# Nanobody substitutions against a Tdi1 domain protein

The target is a T6SS immunity protein Tdi1 C-terminal domain-containing protein from Alphaproteobacteria.

Target sequence: MNQIRKDFLADEVRAVDLSGWADILPARYTVLNASLFGDVFLRDDYLGAVHMLEVSAASISHIAKSEGEFREKCILDEDGWLLRPLADKCWDAGLRPNPTQCYGFRLLPIFGGEYSCENIILISWREWFDFTADIFKQTQGMKDGARVLIEVNER

Starting nanobody, numbered sequentially along the chain: EVQLLESGGGEVQPGGSLRLSCAASGFTVSDSYMSWYRQAPGKQREWVSVILDDGKTNYAESVKGRFTISRDNAKNTLYLQMSSLRAEDTAVYYCAKLEFTSEPFVAFYWGQGTLVTVKP

In silico complex, binder last:
Amino acid sequence: MNQIRKDFLADEVRAVDLSGWADILPARYTVLNASLFGDVFLRDDYLGAVHMLEVSAASISHIAKSEGEFREKCILDEDGWLLRPLADKCWDAGLRPNPTQCYGFRLLPIFGGEYSCENIILISWREWFDFTADIFKQTQGMKDGARVLIEVNER
Amino acid sequence: EVQLLESGGGEVQPGGSLRLSCAASGFTVSDSYMSWYRQAPGKQREWVSVILDDGKTNYAESVKGRFTISRDNAKNTLYLQMSSLRAEDTAVYYCAKLEFTSEPFVAFYWGQGTLVTVKP
């Protein structure tokens, strides 16, 4: 039986260390899911609202008033949070993450990388979260001319 | 010497619009990767949008469809057209020049920022 492409990473991602992002996250939150691209959906535990942390874009957005609304909106994904067209293209091209992997960008969109399969790699989601958190951290408090390392250490 | 000066911030009602400008000197905007970042009070700086030297653009999902990055080469000026503004868009907005090096590094050069406040 052929494996069906899922929209979310394995549940183990709920234990991911997001401390590097703390100053843009709700003060108290619960990780609900992460997309195949490592974008994290989390509930503000005080307000009940759901946010999406785009690790590849170092940005957060309020996307739903509740977990129930979040789940409902994911059915059709009209807002494109799950990047289904790109995920389908990558999956059909043979880029199929195992449970420890996600889709990473060779060049992050913040540096002009395209949302295309040619710009996608399979990478450990633990390594992907570490890499994107490091990029985010490096862009804080910078002086002019400060340099940011932009390549993933793939070995 | 790279200099970036943002302007156009102000107070606006939810659903309103603003256009931010970033006047550049010491380099040519159209030859550079230019970006907007924003920083809400008490929070860390977030990416908003980038425009490449060939004119290609990327946007954070939080602003896609509402914000448009552009430039005017004759005025050497970068723009951010903001519409359908929300309370969550309240932040100091920073213009940035990105300079790629031969090594896998990007150097950032920042403006001083302009405050956008979306009031209920």
């Amino acid at each position: 039986m052929n494996q069906i492409r899922k929209d979310f990473l394995a549940d183990e991602v709920r234990a991911v260390d997001l401390s590097g992002w703390a100053d843009i996250l709700p003060a108290r939150y619960t990780v609900l899911n992460a997309s195949l691209f490592g974008d994290v959906f989390l509930r503000d535990d005080y307000l009940g609202a759901v946010h999406m942390l785009e690790v590849s874009a170092a940005s957060i957005s309020h996307i739903a008033k509740s977990e129930g609304e979040f789940r409902e909106k994911c059915i059709l994904d009209e807002d494109g949070w799950l990047l289904r067209p790109l995920a389908d293209k990558c999956w059909d091209a043979g880029l199929r993450p195992n449970p420890t992997q996600c889709y990473g960008f060779r060049l992050l969109p913040i540096f002009g990388g395209e949302y295309s399969c040619e710009n996608i790699i399979l990478i450990s989601w633990r390594e992907w979260f570490d890499f994107t958190a490091d990029i985010f951290k490096q862009t804080q408090g910078m002086k002019d001319g400060a340099r940011v390392l932009i390549e993933v250490n793939e070995r | 010497e790279v200099q970036l000066l943002e302007s156009g911030g102000g107070e606006v009602q939810p659903g309103g619009s603003l256009r931010l400008s970033c006047a550049a000197s010491g380099f040519t905007v159209s030859d550079s990767y230019m970006s907007w970042y924003r920083q809400a009070p008490g929070k860390q700086r977030e990416w908003v949008s980038v425009i490449l030297d060939d004119g290609k653009t990327n946007y954070a999902e939080s602003v896609k469809g509402r914000f448009t990055i552009s430039r005017d080469n004759a005025k050497n000026t970068l723009y951010l057209q903001m519409s359908s503004l929300r309370a969550e868009d309240t932040a100091v907005y920073y213009c940035a020049k990105l300079e790629f090096t031969s090594e896998p590094f990007v150097a950032f050069y920042w403006g001083q920022g302009t405050l956008v406040t979306v009031k209920p």

Nothing here has been measured: all structures and outcomes are computed predictions.

## The CDR3 strand

True or false: relative to the starting design, the first incumbent, Val106Tyr with Phe108Val would favor binding to the target.

Prediction: False; the pair would strongly disfavor it. In the incumbent, CDR3 pairs with a target strand through backbone hydrogen bonds, Val106 with target Val148 and Phe108 with target Gly145 and Ala146. The candidate adopts another pose without these bonds, placing Tyr106 against target Leu108, Phe111 and Phe131, and Val108 against Phe111. Lost strand pairing probably matters, though this candidate cannot separate the two substitutions.

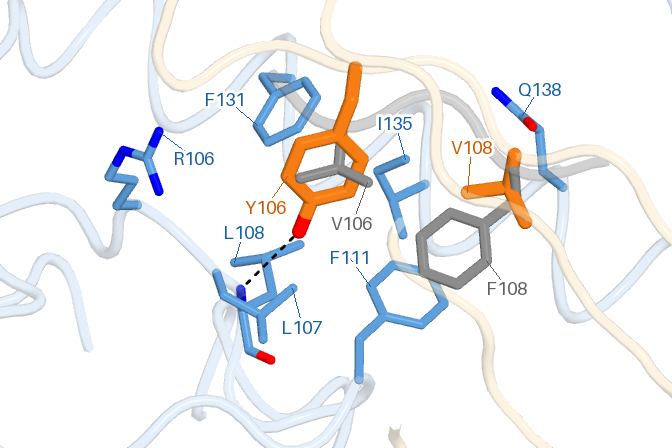
Val106Tyr and Phe108Val with the incumbent laid onto the candidate's pose, showing old side chains in gray, new ones in orange and target residues, including Leu108, Phe111 and Phe131, in blue. These views use one predicted model apiece and draw its polar contacts as dashes; a bond that most other predictions lack is treated as absent in the text.

Relative to the incumbent, is the Pro104Val candidate expected to be a tighter or a looser binder?

Prediction: Much looser. Pro104 rests against target Leu149 and Glu151, and its backbone bonds to that of target Ile150. With valine, no reliable placement emerges. Proline restricts the backbone and may help hold this loop in shape, but the contacts alone do not explain so large a loss.

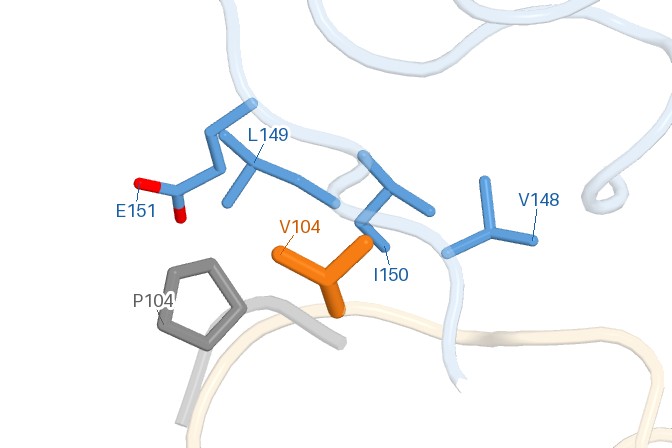
Pro104Val laid onto the incumbent's pose, beside target Leu149, Ile150 and Glu151.

True or false: with Val106Tyr alone, the nanobody is no longer expected to bind as well as the incumbent.

Prediction: True, it binds far less well. Val106 lies against target Ile150 while pairing with the backbone of target Val148, and the tyrosine candidate has no dependable pose. Valine is compact and favors extended strands, so a large aromatic ring may fit poorly here.

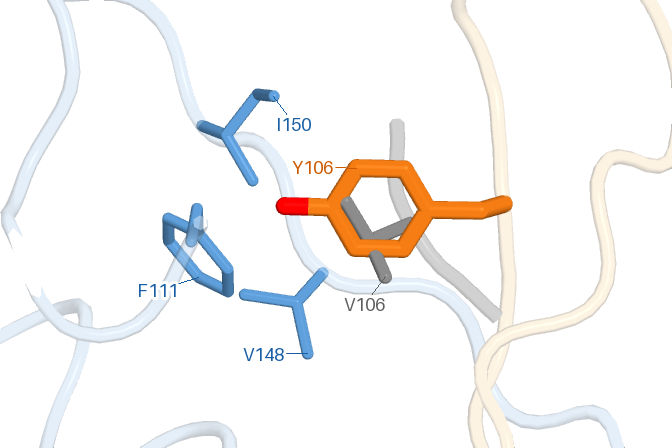
Val106Tyr laid onto the incumbent's pose, with target Phe111, Val148 and Ile150.

Does combining Thr101Ile with Ala107Thr enhance predicted binding?

Prediction: No, it reduces binding. Thr101 only grazes target Arg147, and Ile101 has no lasting contact. Ala107 sits against target Gly145, whereas Thr107 meets Arg147. The paired strands slip by two residues: the backbone bond of binder Pro104 moves from target Ile150 to Val152, and binder Val106 now pairs with Ile150. This alignment may be less favorable, but neither substitution can be singled out as its cause.

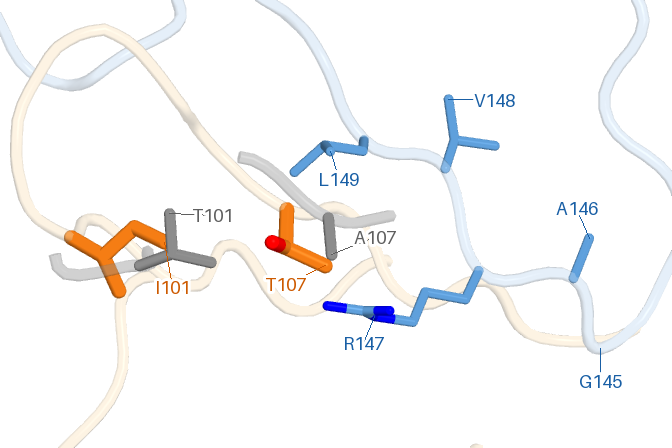
Thr101Ile and Ala107Thr, with the target strand from Gly145 to Leu149.

## CDR2 and the loop around target Glu114

Suppose Leu52Lys were introduced into the nanobody. What would happen to its binding?

Prediction: It would likely improve greatly. Leu52, in CDR2, simply rests on target Gly112. Lysine keeps that contact, adds a hydrogen bond to the Gly112 backbone and forms a salt bridge with target Glu114. A long, positively charged side chain appears to suit this loop, where backbone oxygens and a carboxylate offer partners that leucine cannot use. Elsewhere, framework Gln44 gains a hydrogen bond to the backbone of target Gly20, while binder Glu61 loses its packing against target Glu54. This candidate becomes the incumbent, and Lys52 is carried forward.

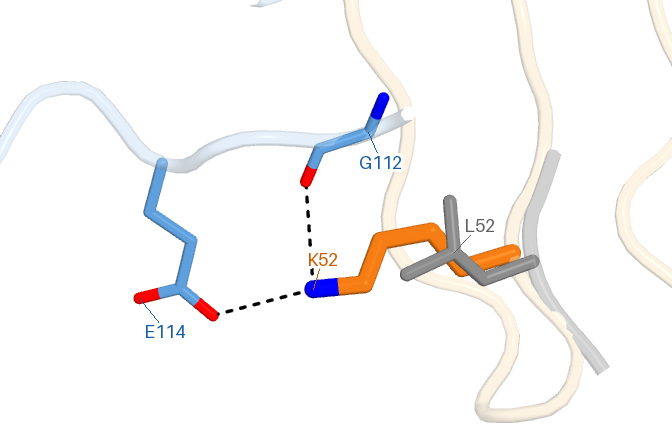
Leu52Lys beside target Gly112 and Glu114.

## Hydrophobic side chains of CDR3

Is Phe108Pro tolerated without loss of predicted affinity?

Prediction: No, much of the affinity is lost. In the incumbent, Phe108 touches target Phe111, Thr139 and Val148, and its backbone bonds to target Gly145 and Ala146. The proline candidate cannot be placed with confidence. Proline has no amide hydrogen to donate, so it probably interrupts the strand pairing.

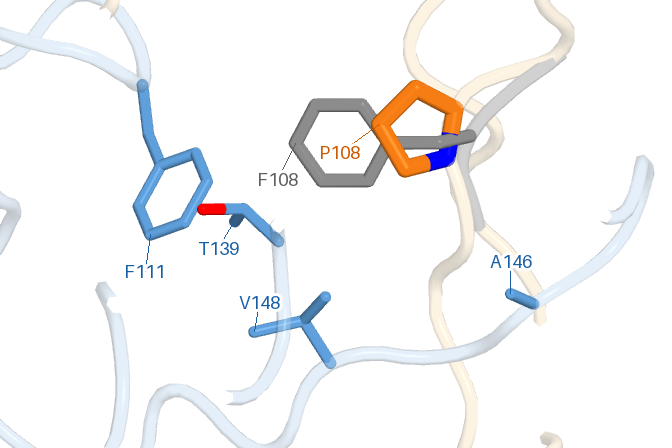
Phe108Pro laid onto the incumbent's pose, among target Phe111, Thr139, Ala146 and Val148.

True or false: relative to the incumbent, Val106Tyr with Phe108Ile would favor binding.

Prediction: False; it would disfavor binding by a wide margin. The nanobody docks differently, and both positions lose their backbone bonds to the target strand. Tyr106 instead bonds to the backbone of target Leu108, while Ile108 lies against target Phe111, Ile135 and Gln138. Tyrosine alone is very damaging in the starting design, so this result says little about isoleucine.

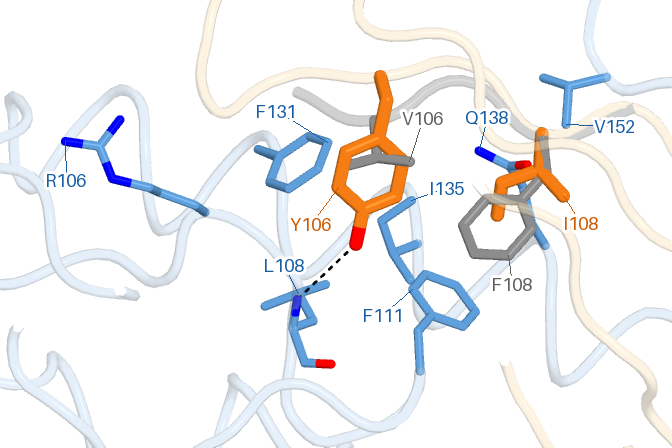
Val106Tyr and Phe108Ile with the incumbent laid onto the candidate's pose, near target Leu108, Phe111, Ile135 and Gln138.

Is the Val106Leu candidate modelled as a tighter or a looser binder than the incumbent?

Prediction: Far looser. Val106 nestles against target Phe111 and Ile150, and with leucine no convincing complex forms. Both side chains are hydrophobic, which suggests that shape decides the matter: leucine is longer and lacks the branch next to the backbone that makes valine a good strand residue.

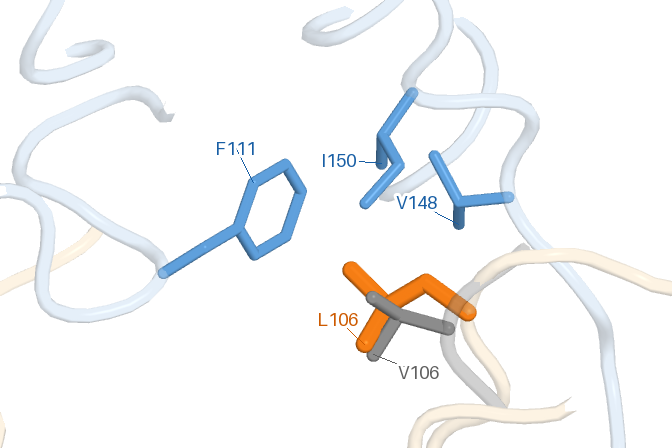
Val106Leu laid onto the incumbent's pose, with target Phe111, Val148 and Ile150.

True or false: with Leu98Trp and Phe108Trp, the nanobody no longer matches the incumbent in predicted binding.

Prediction: True, it binds much less well. Binder Leu98 and Phe108 both lean on target Phe111, and the candidate's placement is too uncertain to assign new contacts. Two tryptophans may crowd the space around that ring, although either one could be responsible.

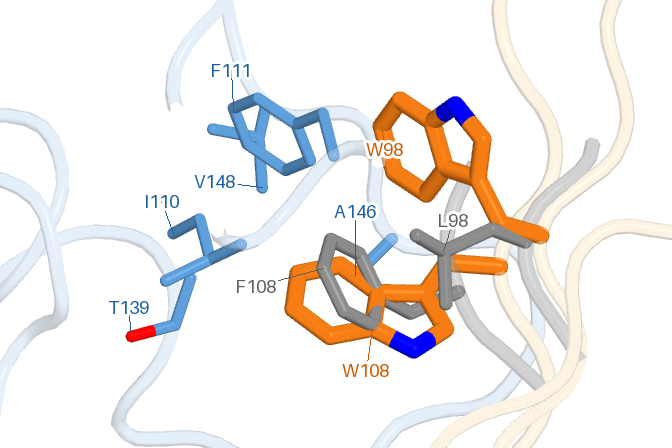
Leu98Trp and Phe108Trp laid onto the incumbent's pose, near target Ile110, Phe111, Thr139 and Val148.

## CDR3 and CDR2 across the interface

Does the candidate with Phe105Gln and Tyr109His enhance predicted binding?

Prediction: No, it reduces binding sharply. Phe105 lies along target Arg147, Val148 and Leu149, while Tyr109 covers target Asp144 and Gly145. The pose shifts, and neither replacement keeps a stable contact. Framework Gln44 also loses its bonds to the backbone of target Gly20 and Asp23. The broad rings may steady the paired strands, but their separate contributions are unknown.

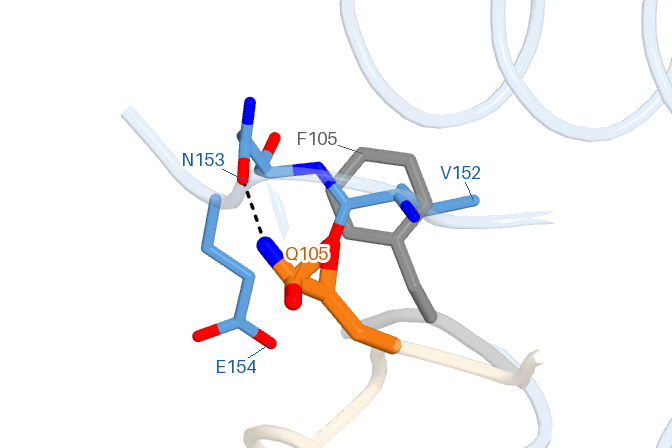
Phe105Gln with the incumbent laid onto the candidate's pose, showing target Val152, Asn153 and Glu154.

Suppose Asn58Val and Tyr109Gln were introduced together. What would happen to binding?

Prediction: It would probably weaken severely. Asn58, in CDR2, hydrogen bonds to the backbone of target Pro109 and Gly113, which a valine side chain cannot do. Glutamine also removes the ring lying over target Asp144 and Gly145. No trustworthy pose results, and either loss could contribute.

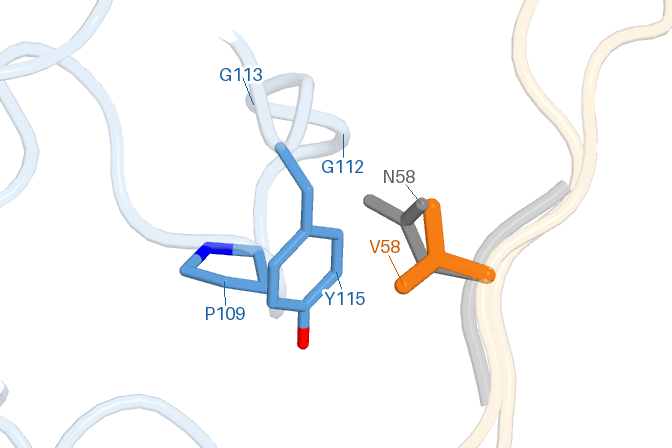
Asn58Val laid onto the incumbent's pose, near target Pro109, Gly112, Gly113 and Tyr115.

Are Val50Ile and Tyr109Asn tolerated together without loss of computed affinity?

Prediction: No, the loss is large. Val50, in CDR2, only brushes target Pro109, Ile110 and Gly112. Isoleucine adds bulk there, while asparagine offers less surface than tyrosine to target Asp144 and Gly145. The candidate has no reliable pose, so crowding and lost packing both remain conjectures.

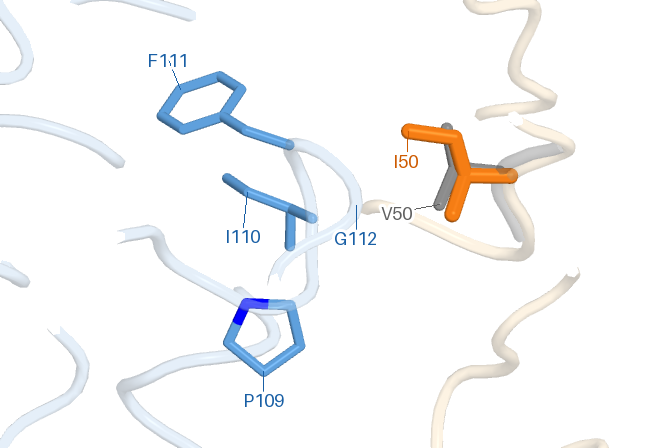
Val50Ile laid onto the incumbent's pose, beside the target loop from Pro109 to Gly112.

True or false: with Lys52 now in the incumbent, Val106Tyr alone would favor binding.

Prediction: False; it would heavily disfavor binding. The nanobody settles in another orientation, with Tyr106 among target Leu107, Leu108, Phe111 and Phe131, and without valine's backbone bond to target Val148. Finding a hydrophobic patch apparently does not make up for leaving the original arrangement.

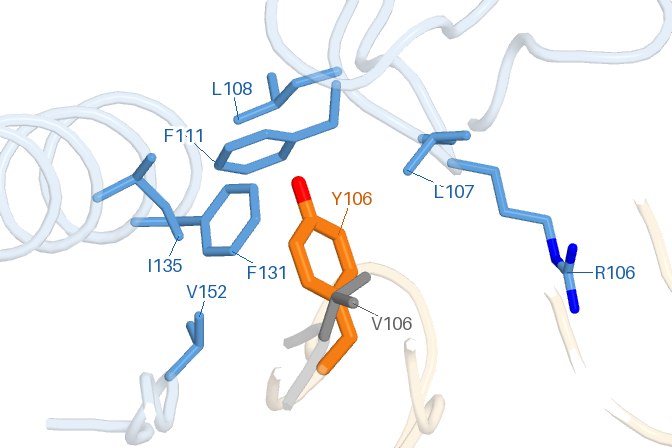
Val106Tyr with the incumbent laid onto the candidate's pose, among target Leu107, Leu108, Phe111 and Phe131.

Is the candidate with Glu103Arg and Tyr109Arg predicted to be a tighter or a looser binder than the incumbent?

Prediction: Looser. Binder position 103 has no persistent contact with either side chain. Arg109 forms a salt bridge with target Asp144 but gives up tyrosine's contact with target Gly145. Farther away, binder Gln44 trades its bonds to the backbone of target Gly20 and Asp23 for a bond to the Asp23 side chain, and binder Asp54 comes near the like charge of target Glu114. These changes may outweigh the new salt bridge.

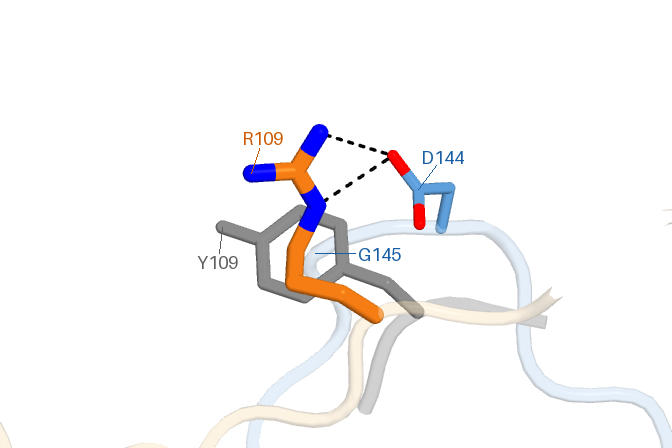
Tyr109Arg beside target Asp144 and Gly145.

True or false: with Val50Ile and Phe108Tyr, the nanobody is no longer expected to bind as well as the incumbent.

Prediction: True, and by a large margin. Phe108 occupies a mostly nonpolar site formed by target Phe111, Thr139 and Val148, where an added hydroxyl may be hard to accommodate. The candidate gives no credible pose in which to check this, and extra bulk at binder position 50, near target Ile110, could also be responsible.

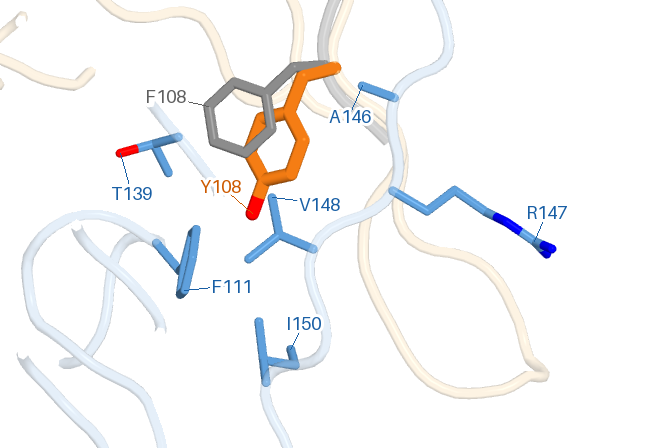
Phe108Tyr laid onto the incumbent's pose, near target Phe111, Thr139 and Val148.

## Along the target from Asp144 to Glu151

Does Pro104Trp with Tyr109Gln enhance modelled binding?

Prediction: No, it greatly reduces binding. These substitutions alter both ends of the paired CDR3 strand, where Pro104 meets target Leu149 and Glu151 and Tyr109 meets target Asp144 and Gly145. The complex is too uncertain to show which end matters more. Every candidate that replaces Tyr109 fares worse, but always with a second substitution present.

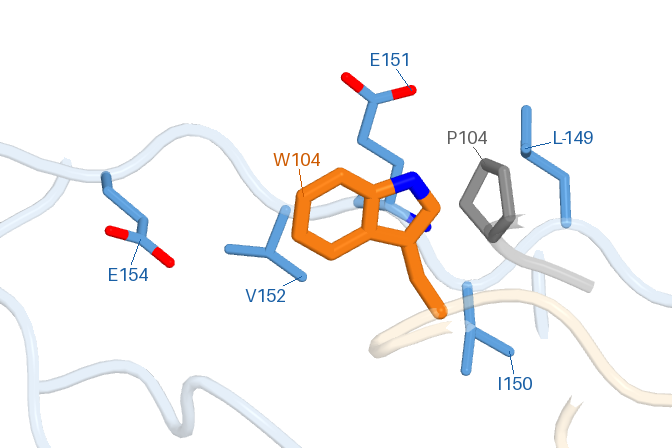
Pro104Trp laid onto the incumbent's pose, near target Leu149, Ile150, Glu151 and Val152.

Suppose Ala107Thr and Phe108Ile were introduced together. What would happen to binding?

Prediction: It would likely improve. Thr107 stays against target Gly145, like alanine. Ile108 keeps the backbone bonds to target Gly145 and Ala146 and the contact with Val148, though it lacks phenylalanine's contacts with target Phe111 and Thr139. Framework Arg45 gains a hydrogen bond to the Thr139 backbone, while binder Asp54 approaches the like-charged target Glu114.

Threonine and isoleucine both branch next to the backbone and may stabilize the strand. Each also appears in a poorer candidate with a different partner, so the credit belongs to the pair in this setting. Both join Lys52 in the new incumbent.

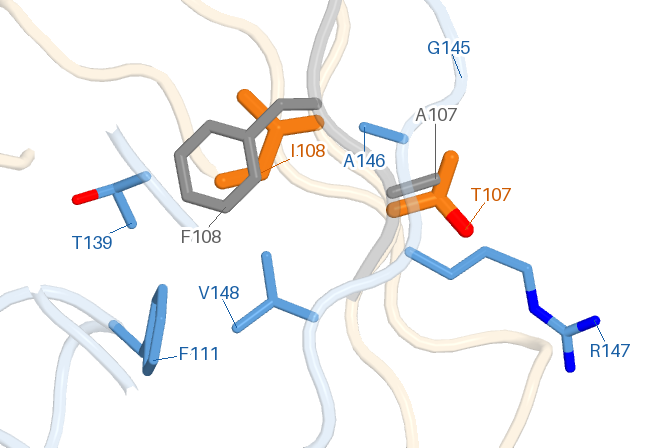
Ala107Thr and Phe108Ile, with target Phe111, Thr139 and Gly145 to Val148.

Is Pro104Ile tolerated without loss of predicted affinity?

Prediction: Yes, with affinity about unchanged. Like proline, Ile104 touches target Leu149 and Glu151 and pairs with the backbone of target Ile150. Proline is therefore not essential here, despite valine's poor result in the starting design. The substitutions carried since then may make the position more forgiving, but the contacts do not explain the difference. The incumbent stays, with Pro104.

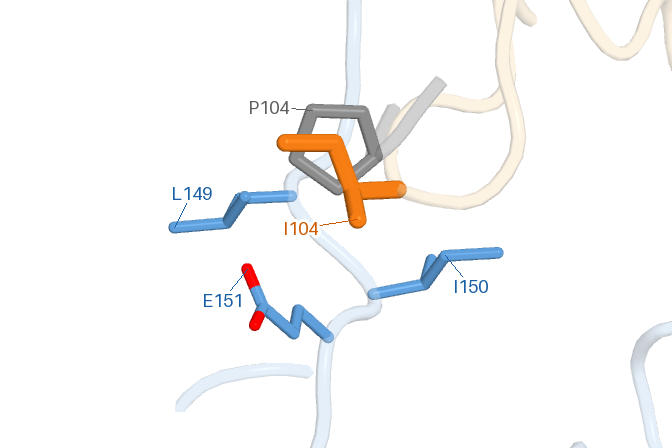
Pro104Ile beside target Leu149, Ile150 and Glu151.

## The whole interface

The best design of the series carries Leu52Lys, Ala107Thr and Phe108Ile. It ranks far above the start, and its interface is predicted with confidence.

Final sequence: EVQLLESGGGEVQPGGSLRLSCAASGFTVSDSYMSWYRQAPGKQREWVSVIKDDGKTNYAESVKGRFTISRDNAKNTLYLQMSSLRAEDTAVYYCAKLEFTSEPFVTIYWGQGTLVTVKP

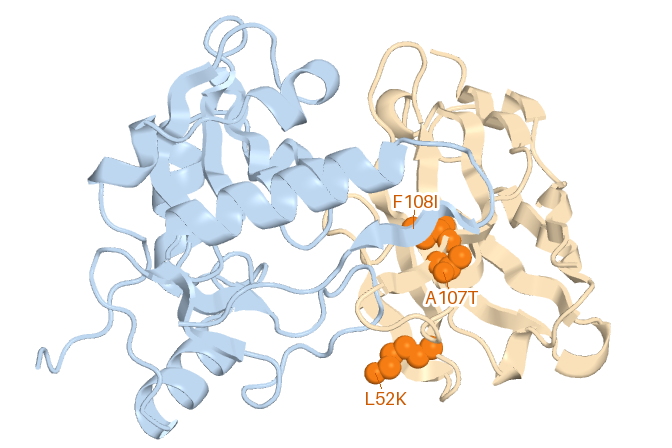
The final complex, with the target in pale blue, the binder in pale orange and the side chains that differ from the start as orange spheres.

The predictions favor a CDR3 that lies as an extended strand along target Gly145 to Ile150, with backbone bonds from binder positions 104, 106 and 108. Compact valine is preferred at 106, and threonine at 107 with isoleucine at 108 is the best combination tried. In that setting, 104 accepts proline or isoleucine. Aromatic Phe105 and Tyr109 seem worth keeping, as does Leu98 against target Phe111, though the evidence comes only from paired substitutions.

In CDR2, the predictions favor hydrogen bond donors and positive charge. Lys52 has the clearest support, reaching target Gly112 and Glu114. Binder Lys56 also pairs with Glu114, and Asn58 bonds to the backbone of the same target loop. Framework Gln44 to Trp47, Glu61 and Trp110 supply further contacts, but their preferences are untested.

The modelled results argue against leucine or tyrosine at binder position 106, proline at 108 and, at least in the starting design, valine at 104. Less directly, they discourage larger rings at 98, 104 and 108, isoleucine at 50 and valine at 58. Throughout, they favor new contacts that leave the strand pairing and the framework's hold on the target intact.